# A minibinder for a Paracoccaceae ABC-type transport auxiliary lipoprotein

Target sequence: MTFPLGTKTLILSLLVCGTLAGCGDNSALYLVEPPLPGEELPNRLGRVELREVVLPQYATAPEVTMQEADGALRAQPYALWADAPAAAVTRVLAGQISALSGATAVPEPWPLSQGPDRELNIRVSQILAGADGLFHLSGQYFVTPVMGPGRDVARSFNISVPLEGQGPAAVAAAQARALQQLARQIAALD

Starting binder: MSEFERHLEAVAELRAKAEEKLAEGNPGSLVEASELILKAFNILISAVSNAPVVDGENLTDEDFDKLDEAQDRLNAAVRKLRKLQAQ

Predicted complex (target, then binder):
């Protein structure tokens, strides 16, 4: 269908405006931001540099996913994480560990003039809302001294929390609780 | 008995009560079971942080193994609840 020249300009302007109005679809953005706890634990970690958490490939995508009854992981329609998942998980864990214990836990790169006492590496095997009604957070973490004396810690974790409610909001809330639990376990190390 | 062990005993007691409600199987009992399981998860979450404050002792590798076992038993209860709710 063709229009007069002025009409083409008006239609093109409407199409551009329409495409701009539609560029940010109706997707909701979900934050995983557990409230910071009070200082409950003694500071045994000191200054800790967190390497960016290694996530399984399915958890690096912006879409919020859930496991369906057939075992498949499926993206939830119109539901995105507000931040890049690996960076967000790393930031949340650093904040939680710092708040729980008064440790200086900071994501890489290290920003302070006095270097870190320890390095924390976390490798996630599972981070998913399971068809079983649980959110699963499992993997291994490694706490190593950077310089000076101290022992290496290598520990597996297997955290599950119940999904409360349905849909992506329940997933985000459960992920927040699972990350709080992981942070508590790491902050309680001797 | 340590504070950590007392927390895990409380978790086990709540799980056992929830399993009794799951065995009853009616909708009211399933709601009660879900409430008991949720309470048990909340106690399990706090077990790690409360023991160093109260007992002045850090958790050992054996304590973390006990934590994992308690978690696995609660997970099994949740799976049973979900299966019954799907029927």

The target was an ABC-type transport auxiliary lipoprotein component domain-containing protein from Paracoccaceae, possibly a single domain of it. The site comprised a loop and strand around D132 and L134, a strand from R155 to P162, and a helix bearing Q181, R184 and Q185. The 87-residue binder covered it with helices 2 and 3 and the loop between them.

All structures and binding outcomes here came from computation, not experiment. Each step mutated the best design so far, called the reference, and was compared with it. Mutations always refer to the binder, and residues numbered above 87 belong to the target.

## Helix 3 beside target D132 and L134

With V78S+R79N, predicted binding weakened. In the starting design, V78 rested against target L134 and R79 formed a salt bridge with target D132. The variant could not be placed reliably. Losing a nonpolar contact, a charge pair or both may have been responsible.

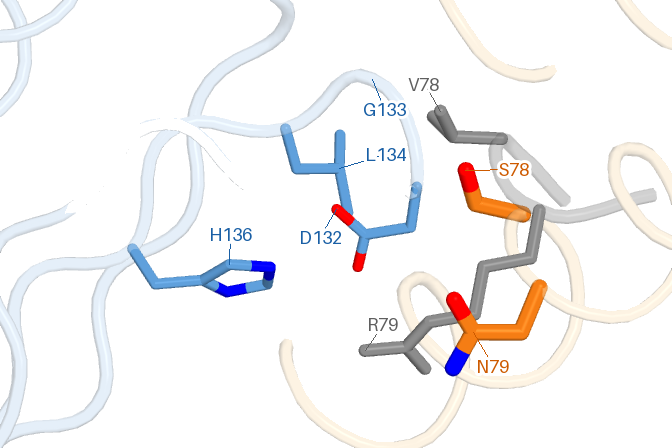
V78S+R79N near target D132, G133, L134 and H136, with old side chains gray, new ones orange and target residues blue. In every panel, a dashed line is a polar contact in that particular model; the text goes by what most predictions agree on, which may be fewer bonds.

The predicted affinity conferred by N75W trailed that of the reference by a wide margin. N75 had lain against target L134 while hydrogen-bonding to target S160. No dependable binding mode emerged for the variant, but tryptophan was probably too bulky for this spot and unable to reproduce the small amide's bond.

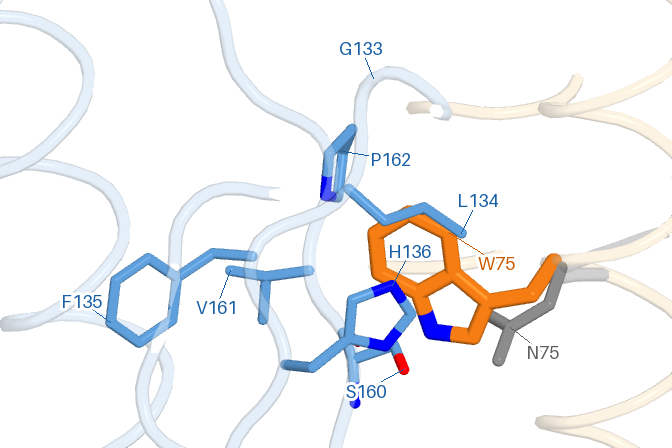
N75W overlaid on the reference pose, with target residues including L134, H136, S160 and P162.

## Helix 2 against the target helix

The L44T variant, modelled with the target, appeared to be a much weaker binder. Binder L44 had only grazed target Q181, and the variant's placement was uncertain, so the contacts did not explain the loss. Threonine favors helices less than leucine and may have disturbed the binder's own structure.

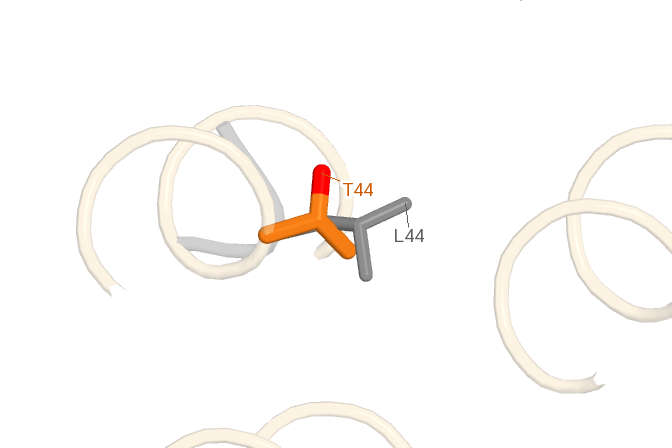
L44T overlaid on the reference pose, with no target residue near enough to draw.

Our model suggested that I45E greatly enhanced recognition of the target. Isoleucine had merely brushed target V161 and Q181, whereas glutamate formed a salt bridge with target R177 and settled against Q181. An acid evidently suited these polar, basic surroundings better. Binder R82 also gained a hydrogen bond to the backbone of target D132. The I45E variant became the reference.

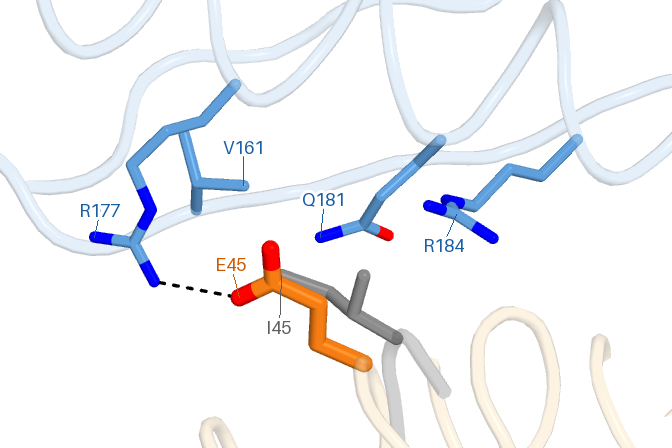
I45E with target V161, R177, Q181 and R184.

With V48Y+D61Q, computed binding fell sharply. V48 had leaned on target R184, while the larger tyrosine met Q181 and Q185 instead. D61 had formed a salt bridge with target R155, but neutral glutamine found no lasting partner. Binder N58 and L59 also lost contact with target A188. Either the added bulk or the missing charge could have done the damage.

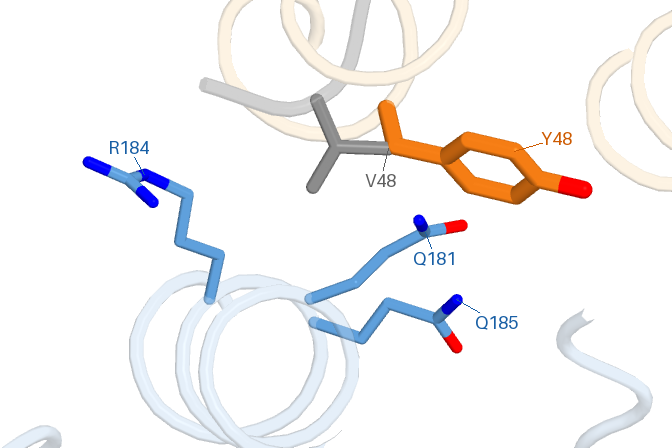
V48Y with target Q181, R184 and Q185.

## The strand edge at target S160

The modelled affinity conferred by Q71K fell far below that of the reference. Q71 had lain against target N158 and S160 and hydrogen-bonded to the S160 backbone. The variant had no trustworthy pose. An amide can both donate and accept hydrogen bonds along an exposed strand, which probably made it a better fit than lysine, a charged donor.

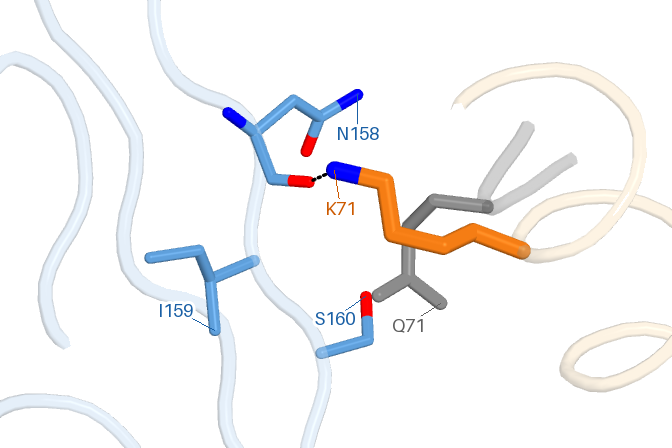
Q71K with target N158, I159 and S160.

## Helix 2 and the connecting loop

The V53T variant, modelled in the complex, seemed a weaker binder. V53 had sat against target E40, whereas threonine only skimmed target R44. Binder S49 and N58 made new hydrogen bonds but lost their packing against target R184 and A188, respectively. The new polar contacts apparently did not make up for those lost.

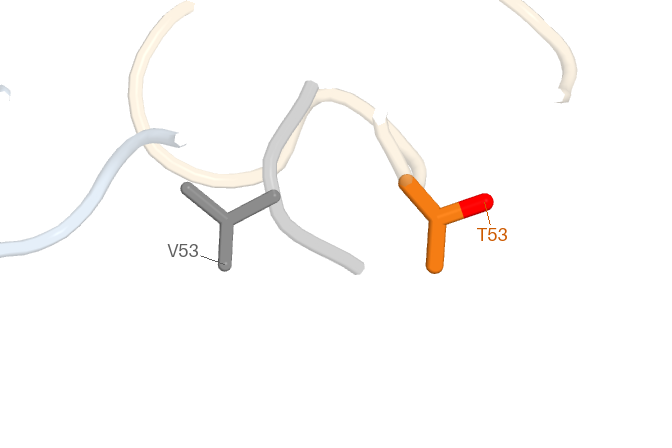
V53T, with the old binder overlaid on the new pose and no target residue near enough to draw.

Our model suggested that E45H+N58A improved recognition. Histidine gave up the salt bridge to target R177, stayed against Q181 and hydrogen-bonded to the backbone of target S160. N58 had touched target P42, A188, L189 and D190 and bonded to the L189 backbone, while alanine kept only D190. Elsewhere, binder L38 reached target E164 and binder S49 reached target E40, although binder F41 lost target L134 and S160. Neither mutation could be credited alone, and both entered the reference.

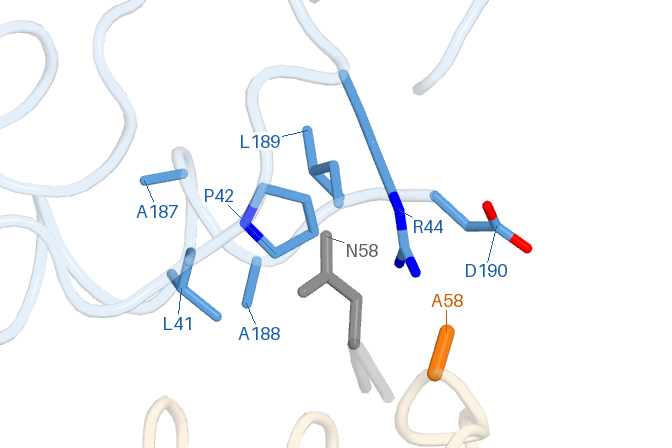
N58A with target residues including P42, A188, L189 and D190.

## Side chains flanking the target strand

With D68N, predicted binding weakened greatly. D68 had made only glancing contact with target N158, and the variant could not be positioned with confidence. The mutation removed a negative charge with little change in shape, which hinted at electrostatics, but the contacts offered no explanation.

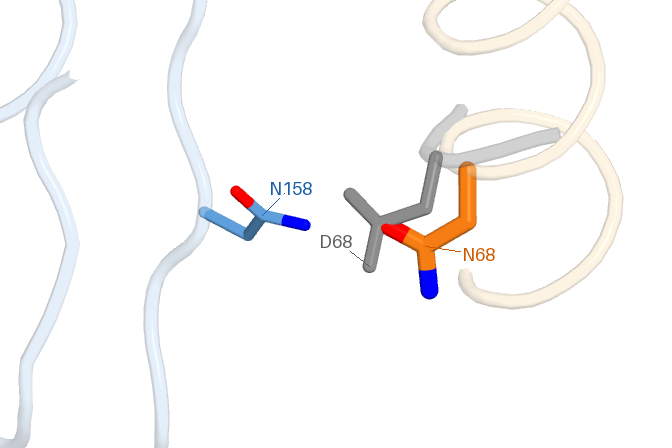
D68N overlaid on the reference pose, beside target N158.

The computed affinity conferred by N42D exceeded that of the reference. Neither residue at binder position 42 held a stable contact with the target, though neighboring F41 regained its packing against target S160. Longer-range attraction to target R177 was one possible cause. N42D was carried forward, giving a reference with D42, H45 and A58.

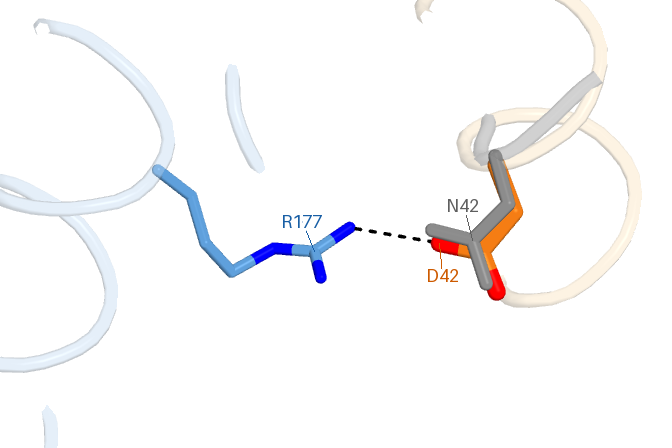
N42D with target R177.

The F41H+D61S variant looked a far weaker binder in the modelled complex. Binder F41 had covered target S160 and P162, and the smaller, more polar histidine kept only P162. Serine scarcely reached target R155, so that salt bridge disappeared. Binder Q71 also lost its contacts with target I159 and the N158 backbone. Both steps that removed D61 fared badly, but each included another mutation.

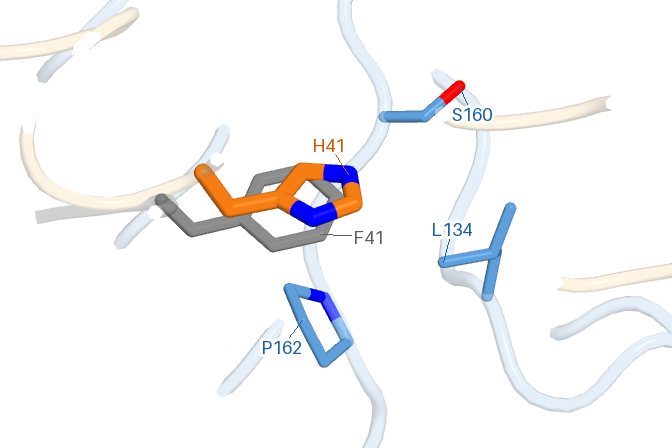
F41H with target L134, S160 and P162.

## Binder position 45 and helix 3

Our model suggested that H45E+D68N left recognition about the same. Glutamate traded the bond to the target S160 backbone for the salt bridge to R177, still resting on Q181. N68 lay against target N158 and hydrogen-bonded to the backbone of target S156. The earlier cost of D68N therefore seemed to depend on context, perhaps being offset here by the acidic binder residues D42 and E45. The reference was unchanged.

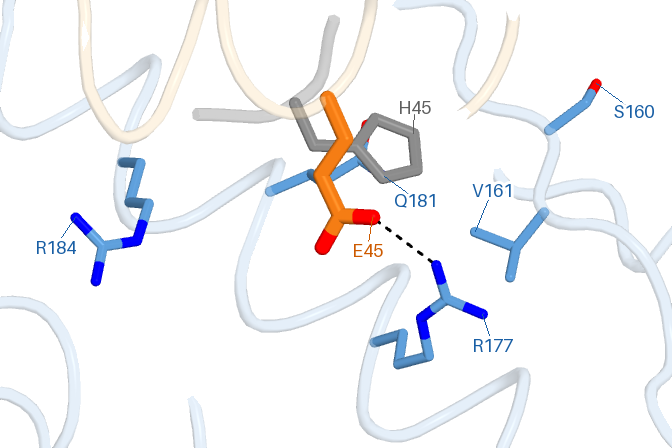
H45E with target S160, V161, R177, Q181 and R184.

With H45L+R79E, expected binding dropped steeply. Leucine nestled against target V161 and Q181, but its side chain could not hydrogen-bond to S160. At binder position 79, the salt bridge with target D132 gave way to a like charge that held no stable contact. Each mutation removed a polar interaction, and their shares of the loss could not be separated.

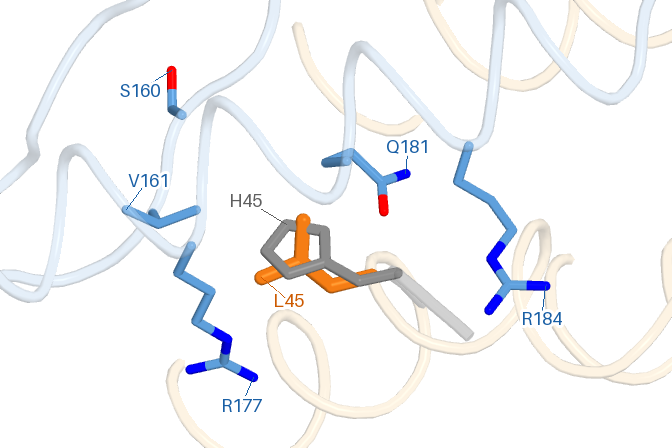
H45L with target S160, V161, R177, Q181 and R184.

## Around target L134, P162 and Q181

The predicted affinity conferred by V78A lagged far behind that of the reference. Valine had fitted against target G133 and L134, while alanine hardly reached L134. New hydrogen bonds from binder D72 and R82 did not compensate. Together with the loss seen for V78S+R79N, this suggested that the patch needed more nonpolar bulk than a very small side chain supplies.

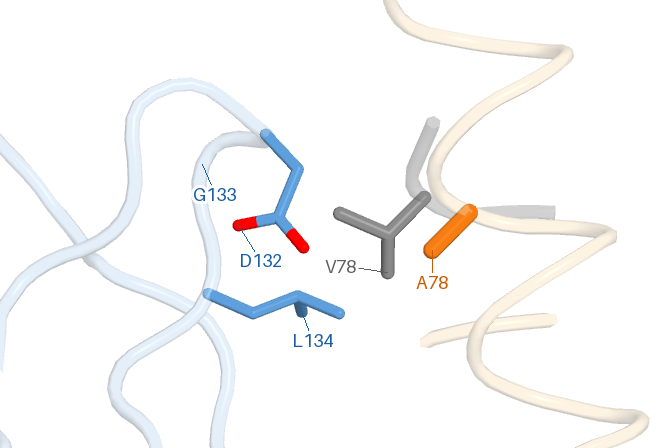
V78A with target D132, G133 and L134.

The L38K variant, as modelled, was seemingly a much weaker binder. Leucine had touched both target P162 and E164. Lysine kept only E164 and formed no salt bridge with it, while binder F41 and Q71 lost contacts along the target strand. Nonpolar cover for the proline ring probably mattered more than a nearby opposite charge.

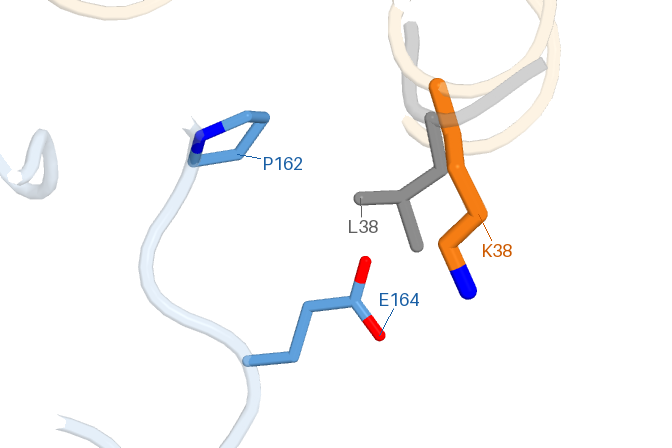
L38K with target P162 and E164.

Our model suggested that H45S+A77V strongly hindered recognition. The short serine lost the bond to the target S160 backbone and only brushed Q181. Binder position 77 had no persistent target contact as either alanine or valine. The contacts pointed toward H45S, although a β-branched valine might also have strained helix 3.

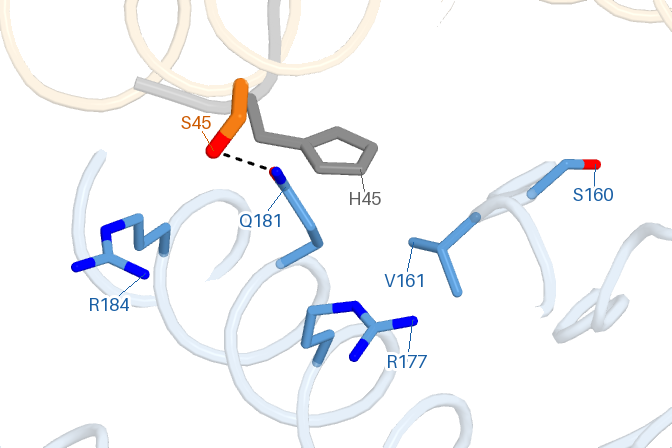
H45S with target S160, V161, R177, Q181 and R184.

## The whole interface

The best design was the reference established at the N42D step. It differed from the start by N42D+I45H+N58A and was predicted to bind far better, with a confidently modelled interface.

Final binder: MSEFERHLEAVAELRAKAEEKLAEGNPGSLVEASELILKAFDILHSAVSNAPVVDGEALTDEDFDKLDEAQDRLNAAVRKLRKLQAQ

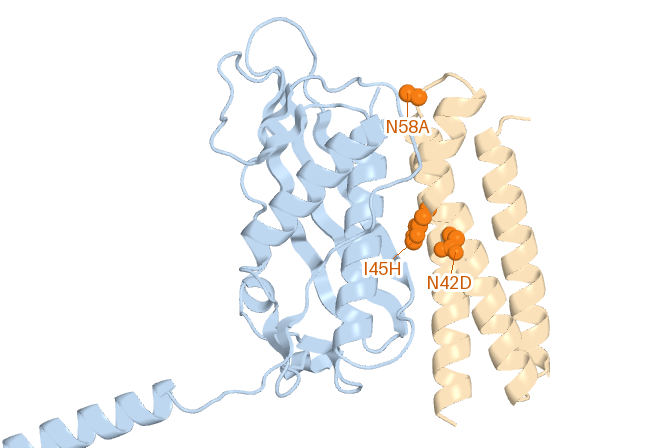
The final complex, with the target pale blue, the binder pale orange and the side chains changed by N42D+I45H+N58A as orange spheres.

The predictions favored a binder that met the target strand around S160 with hydrogen bonds and flanked it with nonpolar packing. On the binder, that meant amides at Q71 and N75, leucine at position 38 against target P162, and valine at position 78 against target G133 and L134. Position 45 did best with a polar side chain long enough to reach a partner, either histidine for the target S160 backbone or glutamate for target R177. Binder D42, L44 and V53 were also preferred, as was D68 in at least one background. Support for binder F41, V48 and A58, and for the salt bridges from D61 to target R155 and from R79 to target D132, came only from paired mutations.

The predictions disfavored tryptophan at binder position 75, lysine at 38 or 71, threonine at 44 or 53, and a smaller side chain at 78. Every variant that gave up D61 or R79 was also predicted to bind less well.